The target was a peptidase M15A C-terminal domain-containing protein from Actinomycetes.

Target sequence: MTAEAAEDFSQASLFIRSCSFAETHFGLNVNECNAPGAPARWGPVTPGAHSPNSFHYRGRAADLVGSEADMQRFVRWAIDTHLGELAELIHNPGGSVDSGHRVPPSFWGSAWGRHKGHVHFAI

Starting nanobody, numbered sequentially and not by an antibody scheme: DVQLVESGGGLVQPGGSLRLSCAASGRTDSIILMGWFRQAPGKAREFVVAITFFGRTNDAVSLEGRFTISRDNAKNTVYLQINSLRPEDTAVYYCASGTSAGALEDYGEDDFDYWGQGTLVTVSS

The predicted pose of the binder on its target:
Amino acid sequence: MTAEAAEDFSQASLFIRSCSFAETHFGLNVNECNAPGAPARWGPVTPGAHSPNSFHYRGRAADLVGSEADMQRFVRWAIDTHLGELAELIHNPGGSVDSGHRVPPSFWGSAWGRHKGHVHFAI
Amino acid sequence: DVQLVESGGGLVQPGGSLRLSCAASGRTDSIILMGWFRQAPGKAREFVVAITFFGRTNDAVSLEGRFTISRDNAKNTVYLQINSLRPEDTAVYYCASGTSAGALEDYGEDDFDYWGQGTLVTVSS
Repeated sequence: MTAEAAEDFSQASLFIRSCSFAETHFGLNVNECNAPGAPARWGPVTPGAHSPNSFHYRGRAADLVGSEADMQRFVRWAIDTHLGELAELIHNPGGSVDSGHRVPPSFWGSAWGRHKGHVHFAI
Repeated sequence: DVQLVESGGGLVQPGGSLRLSCAASGRTDSIILMGWFRQAPGKAREFVVAITFFGRTNDAVSLEGRFTISRDNAKNTVYLQINSLRPEDTAVYYCASGTSAGALEDYGEDDFDYWGQGTLVTVSS
């Protein structure tokens, strides 16, 4: 991605800025996100792909996809810089957070295995 | 094992509000998830709202944000605040607890291990 293609999100919410940072600095694709202020390329949120109460449908979540190394670098960055702001952050094996607290894989039960191919991210 | 006791049910008028309580005892150190369900006469029990040990909440979208869960860790108690009550909110409300938050935002009965006996809320028609 080139600098001339980047949008200016400097006045956007932390969630939008973090998704933009994932895209521009970590090379991750941002998917399943239609939060207020999100560009169209991050969407749509796929009907039926998530449970009915999912934060994806409430405009609070995104799925981040890329190389395993880049996903883990994003997870480390998010935990190191924004731990207290995270509602959900889940990536197997990169780590996870609930409500600003790092939690072990057992916290999620069987859902831990379902988060190997992406980072689930919500503020 | 965990024991859960609900209280605060009763008769209320449409448009009113009510606060239910659920006190947990026993092996409360195992609790990762607390939630509320309700069962109207002749209907399946349905999810209302849940809260994780660290405070993340998720409510059923169909309830339009009228139901709010909170907790008091010092008392091992969770509360359900019900606002803008409607006759269709008439139900037995059940407190439940679980040992994981794996359903993330969409909890069903299988995500909870222990259940209270329920408290009746009646909204006059």

All structures and outcomes described here came from a structure prediction model, not from measurement, and may differ from real binding.

## Trial 1: F54Y and D59L

The binder bearing F54Y and D59L was predicted to outperform the starting design. In CDR2, Tyr54 lay against target His101, Val103 and Phe107, as phenylalanine had, keeping the aromatic ring while adding a hydroxyl. Leu59 gave up the aspartate's salt bridge and backbone hydrogen bond to target Arg58 and only grazed Asn53 and Arg58. These contacts did not explain the gain. Both changes were carried forward into the parent sequence.

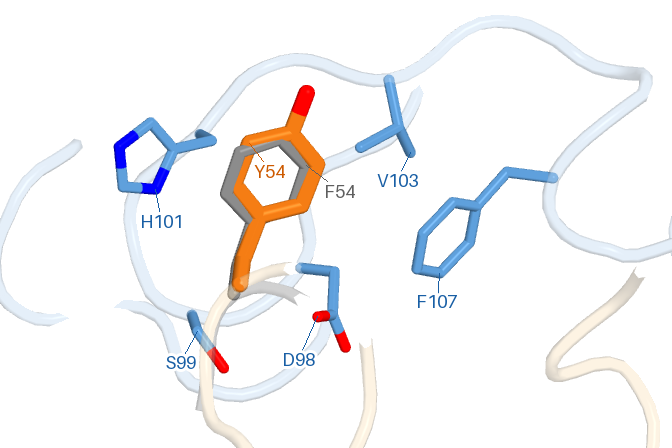
F54Y beside target His101, Val103 and Phe107, with the old side chain gray, the new one orange and target residues blue. Dashes in these pictures mark polar contacts in a single prediction; only those that persist from model to model count as bonds in the text.

## Trial 2: I32L and E105D

The I32L, E105D variant was predicted to bind worse than the parent sequence. In CDR1, Leu32 met target Phe107 as isoleucine had. In CDR3, Glu105 had rested against target Asn53, Ser54 and Phe55, whereas the shorter Asp105 reached only Ser51. Lost reach was the likelier cause, although the acid no longer sat near target Glu88 and binder Asp106 gained a backbone hydrogen bond to target Ser51.

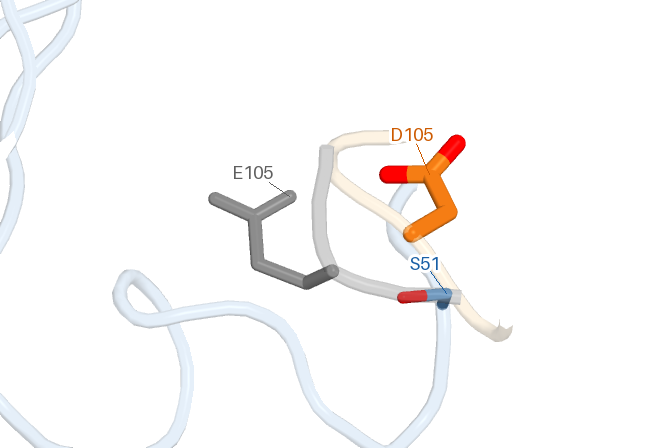
E105D beside target Ser51, with the old binder laid onto the new pose.

## Trial 3: R56V and D106Y

Against the target, the R56V, D106Y form was predicted to perform far worse than the parent sequence. Binder Arg56 had formed salt bridges with target Glu88 and Asp98, while binder Asp106 had hydrogen-bonded to the target's Ser51, Asn53 and Ser54. The variant could not be placed reliably. Valine lacks arginine's charge and length, and tyrosine may have been too large for the polar loop, so either change could have been responsible.

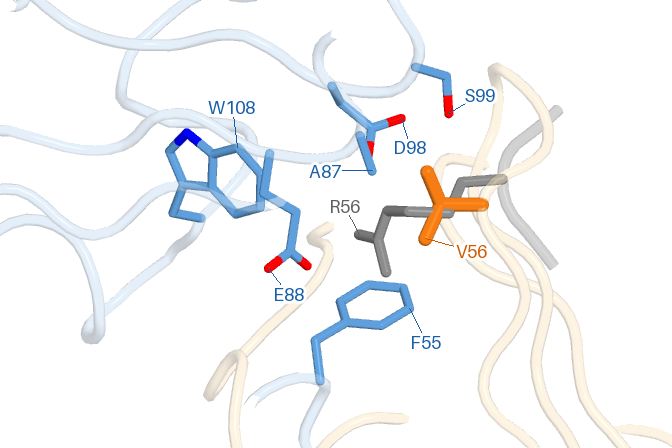
R56V among target Phe55, Glu88, Asp98 and Ser99.

## Trial 4: I32V and A103S

With I32V and A103S in place, the binder was expected to bind better than the parent sequence. Val32 preserved the contact with target Phe107 using a smaller branched side chain, and binder position 103 made no lasting contact as either alanine or serine. The contacts therefore left the improvement unexplained. Both changes entered the parent sequence.

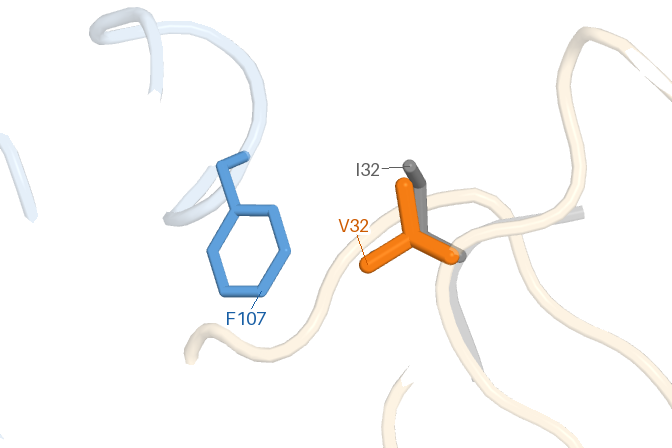
I32V beside target Phe107.

## Trial 5: L59D and S100A

The binder bearing L59D and S100A was predicted to underperform the parent sequence. Asp59 restored the salt bridge with target Arg58 and made backbone hydrogen bonds to Asn53 and Arg58. Ala100, however, lacked the hydroxyl through which serine had bonded to the backbone of target Gly109, and only brushed the stretch from Ser106 to Gly109. Losing the serine may have outweighed the recovered charge pair, though neither change was tested alone.

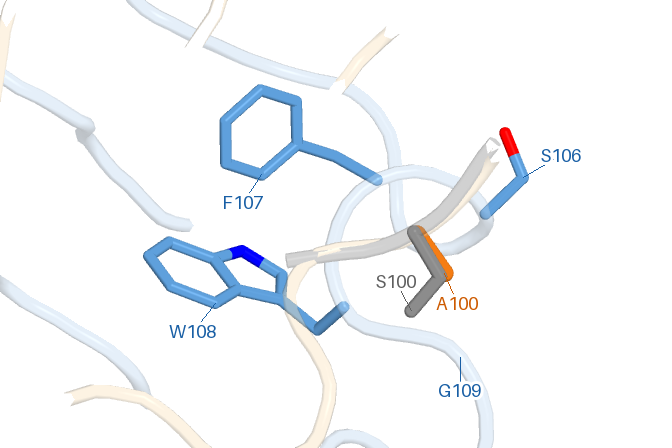
S100A beside target Ser106, Phe107, Trp108 and Gly109.

## Trial 6: A101V and G102N

For the A101V, G102N variant, the prediction was weaker binding than for the parent sequence. Val101 kept alanine's backbone hydrogen bond and packing with target Phe107 and also reached Trp108. Where glycine had made only light contact, Asn102 hydrogen-bonded to target Ser110 and, through its backbone, Arg114. Binder Ser100 lost its bond to target Gly109, but the contacts, mostly gains, did not account for the decline. One possibility was that the branched valine strained CDR3.

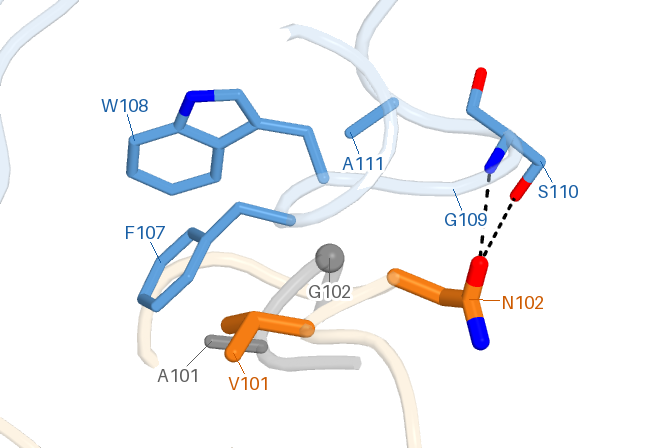
G102N and A101V along the target segment from Phe107 to Ala111.

## Trial 7: G55D and R56F

Against the target, the G55D, R56F form was computed to fare far worse than the parent sequence. No dependable binding arrangement emerged. Phenylalanine could not replace the salt bridges from binder Arg56 to target Glu88 and Asp98. Asp55, replacing a glycine that had skimmed target Ser99, also added negative charge near this acidic patch, so together the changes may have turned attraction into repulsion.

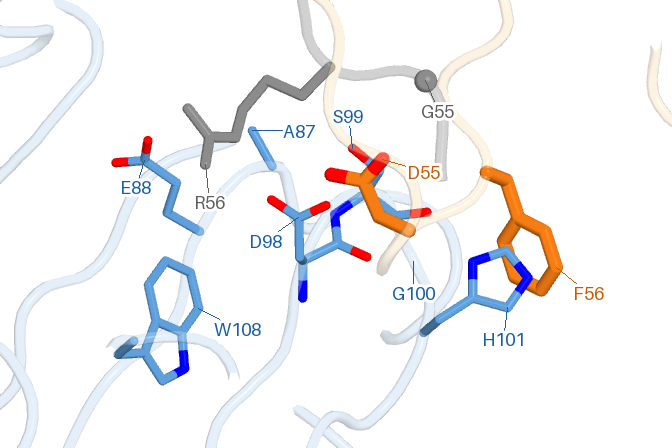
R56F and G55D near target Glu88, Asp98 and Ser99, with the variant laid onto the earlier design's pose.

## Trial 8: V32N and R56Y

With V32N and R56Y in place, the binder was expected to bind far worse than the parent sequence. Its position on the target was uncertain. Asn32 put a polar amide where valine had met the ring of target Phe107. Tyr56 could donate a hydrogen bond but offered target Glu88 and Asp98 no countercharge, again suggesting that a large neutral residue was no substitute for arginine.

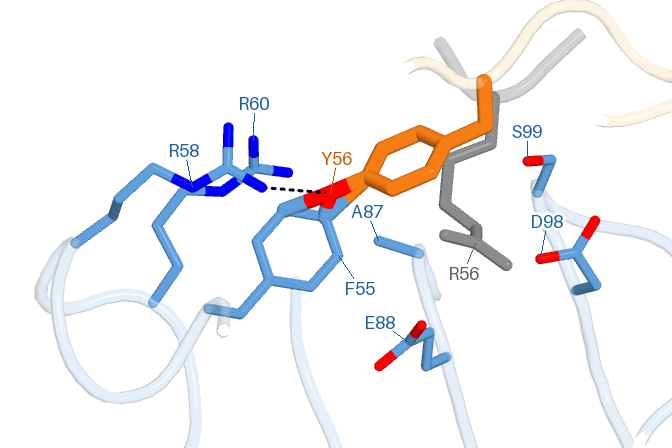
R56Y among target Phe55, Arg58, Glu88 and Asp98.

## Trial 9: T99D and D106S

The binder bearing T99D and D106S was predicted to fall far short of the parent sequence. Asp106 had lain along target Ser51, Pro52 and Asn53, hydrogen-bonding to Ser51 and the Asn53 backbone, whereas Ser106 retained only packing against Ser51. Binder Thr99 had scarcely reached target Ser106, and Asp99 found no steady partner. Despite some new contacts elsewhere, the result suggested that a hydroxyl could not replace the carboxylate at position 106, although the added charge at 99 may have contributed.

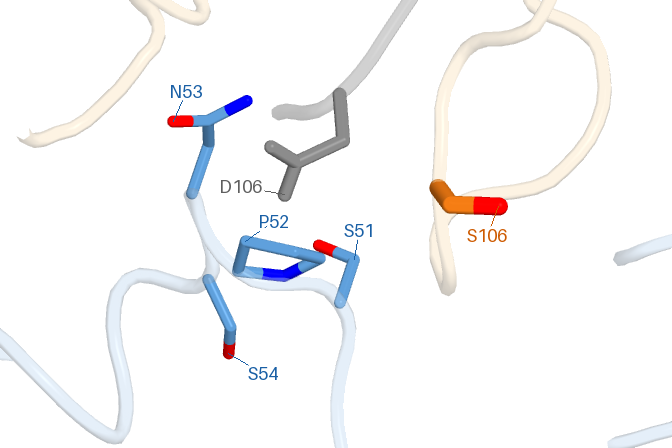
D106S beside target Ser51, Pro52, Asn53 and Ser54.

## Trial 10: R56M and E105R

The R56M, E105R variant was modelled as binding worse than the parent sequence. Met56 kept the backbone hydrogen bond to target Ser99 and lay against Phe55 and Ala87, but the salt bridges were gone. Arg105 bonded to the backbone of target Asn53, yet exchanged glutamate's like-charged neighbour, target Glu88, for one of its own, target Arg58. Binder Asp106 also lost its hydrogen bonds, so the decline may have reflected disruption at both polar sites.

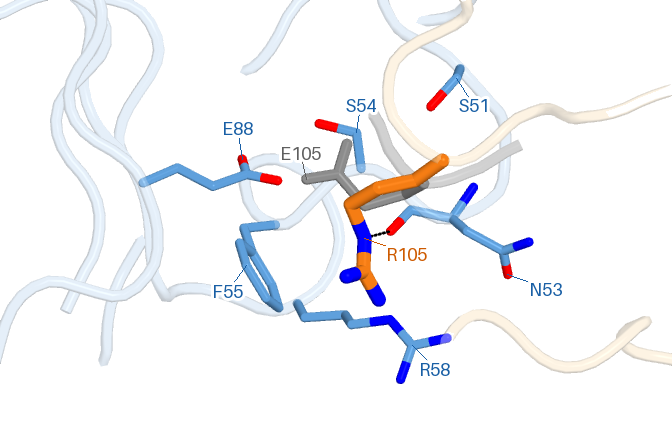
E105R among target Asn53, Phe55, Arg58 and Glu88.

## Trial 11: A101G and D106F

Against the target, the A101G, D106F form was predicted to perform far worse than the parent sequence. The model did not settle on a complex. Gly101 removed the methyl group of a residue that had rested on target Phe107, and probably loosened CDR3. Phe106 replaced the hydrogen-bond acceptor facing target Ser51 and Asn53 with a bulky nonpolar ring, a likely mismatch for that loop.

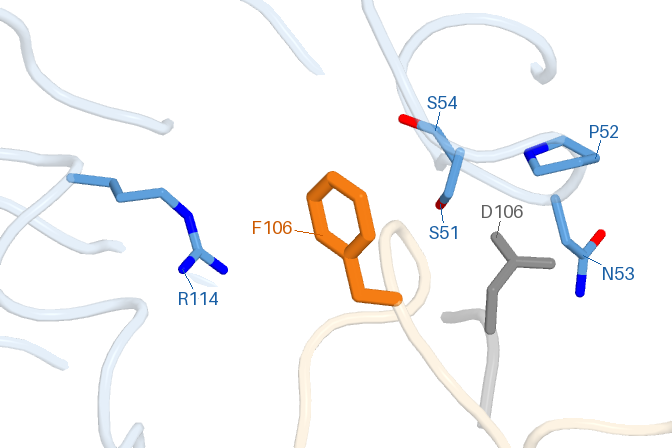
D106F near target Ser51, Pro52 and Asn53, with the variant laid onto the earlier design's pose.

## Trial 12: Y54Q and L59N

With Y54Q and L59N in place, predicted binding was far weaker than for the parent sequence. The variant had no trustworthy placement from which to read contacts. Binder Tyr54 had covered target His101, Val103 and Phe107, a surface better suited to a flat ring than to a flexible amide. Because binder Leu59 had only grazed target Asn53, loss of the ring seemed the likelier cause.

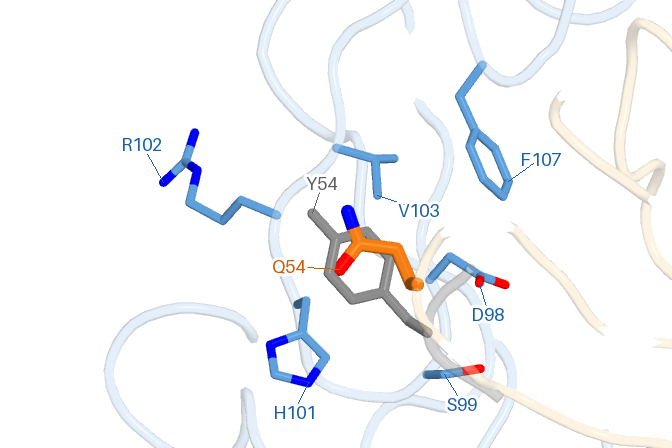
Y54Q beside target His101, Val103 and Phe107.

## Trial 13: Y54F and L59A

The binder bearing Y54F and L59A was predicted to underperform the parent sequence by a wide margin. Phe54 still met target His101 and Val103 but no longer Phe107. Ala59 gained a backbone hydrogen bond to target Asn53, while binder Ser100 lost its bond to target Gly109. Together with the first trial, this suggested a preference for tyrosine at position 54, but position 59 changed on both occasions, and these modest shifts did not explain so large a loss.

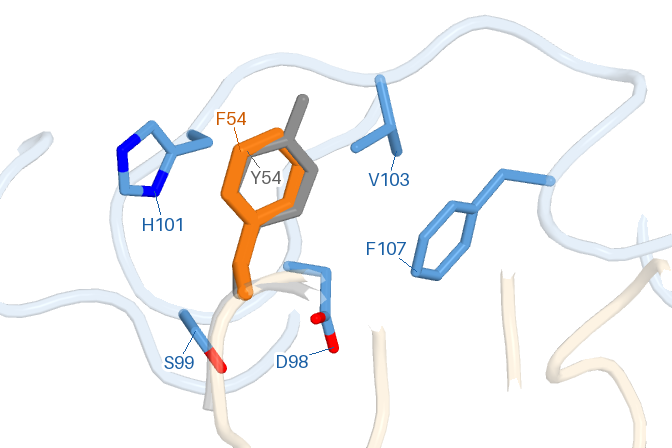
Y54F near target Asp98, His101, Val103 and Phe107.

## Trial 14: S100A and D106P

For the S100A, D106P variant, computed binding was far worse than for the parent sequence. No reliable complex was obtained. Both changes removed hydrogen-bonding side chains from CDR3, one directed at target Gly109 and the other at target Ser51 and Asn53. Proline also restricts the backbone and may have distorted the binder's loop.

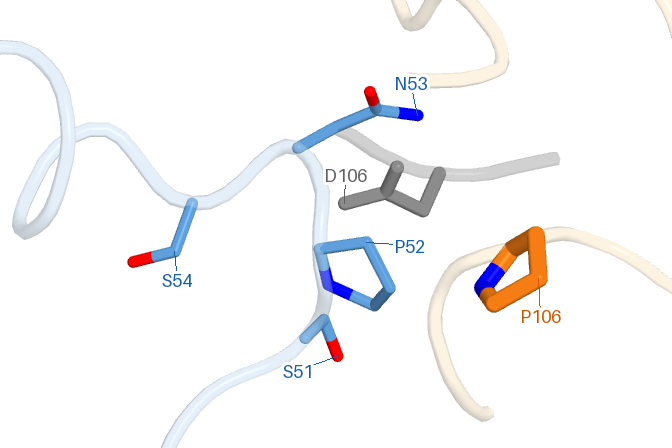
D106P beside the target segment from Ser51 to Ser54.

## Trial 15: V32Q and S100G

Against the target, the V32Q, S100G form was expected to do far worse than the parent sequence. Its binding geometry remained unresolved. Gln32 brought a longer, polar side chain to the hydrophobic contact with target Phe107, while Gly100 removed the hydroxyl that had bonded to target Gly109 and added flexibility. The changes faced the same target segment and may have compounded each other.

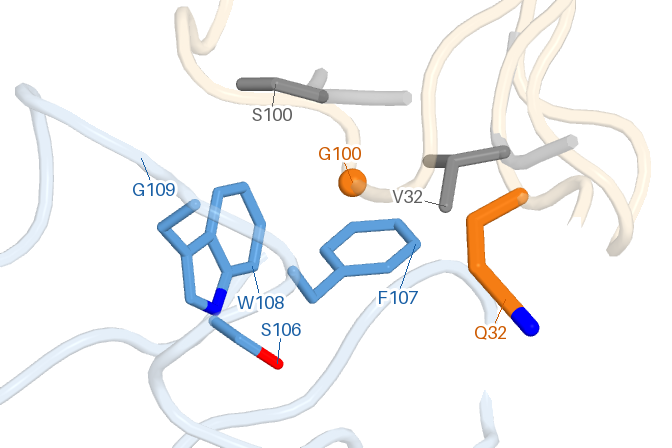
S100G and V32Q beside target Ser106, Phe107, Trp108 and Gly109.

## Trial 16: L59D and G102N

With L59D and G102N in place, the binder was predicted to bind better than the parent sequence, and both changes were kept. Asp59 replaced leucine's marginal contact with a salt bridge and backbone hydrogen bond to target Arg58. Asn102, unlike glycine, bonded to the side chain and backbone of target Ser110 and to Arg114. Binder Asn58 gained a bond to the backbone of target Asn53, while the bond from binder Ser100 to target Gly109 was among the contacts lost, so it was apparently dispensable.

Each change had earlier appeared in a poorer variant. This suggested that their former partners, S100A and A101V, had been the liabilities, although the gain could not be assigned to either change alone.

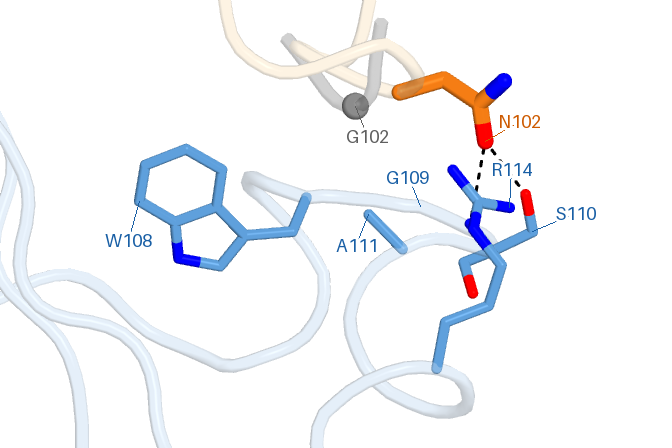
G102N beside target Trp108, Ser110, Ala111 and Arg114.

## The resulting design

The best design came from trial 16 and was predicted to bind far better than the starting nanobody. It carried I32V, F54Y, G102N and A103S, with position 59 restored to aspartate.

Final sequence: DVQLVESGGGLVQPGGSLRLSCAASGRTDSIVLMGWFRQAPGKAREFVVAITFYGRTNDAVSLEGRFTISRDNAKNTVYLQINSLRPEDTAVYYCASGTSANSLEDYGEDDFDYWGQGTLVTVSS

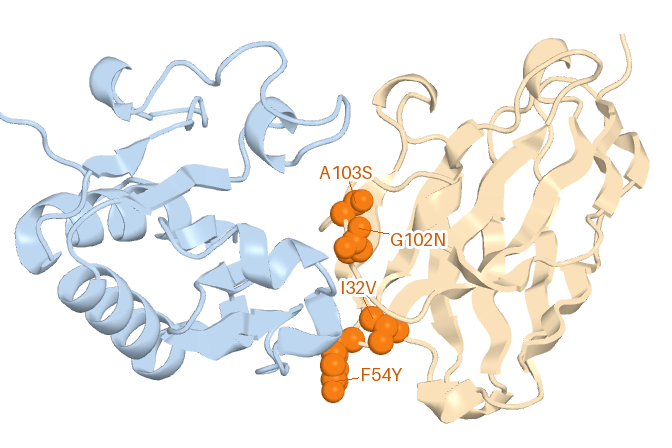
The whole final complex, with the target pale blue, the binder pale orange and side chains that differ from the start as orange spheres.

## What the predictions favored

The predictions favored two charged anchors on the binder: Arg56, paired with target Glu88 and Asp98, and Asp106, hydrogen-bonded to target Ser51 and Asn53. Every variant that replaced either fared worse, usually far worse, although each also carried a second change. Around target Phe107, they favored a small hydrophobic residue at binder position 32, an aromatic ring at 54, preferably tyrosine, and alanine at 101.

Supporting contacts came from binder Asp59 with target Arg58, binder Asn102 with target Ser110 and Arg114, and binder Glu105, long enough to reach target Phe55. Binder Thr52 and Leu104 also lay in the interface but were never varied, and serine appeared preferable to alanine or glycine at 100. The predictions argued against neutral replacements for either anchor, polar amides at 32 or 54, a larger or smaller residue at 101, and a shorter or positively charged side chain at 105.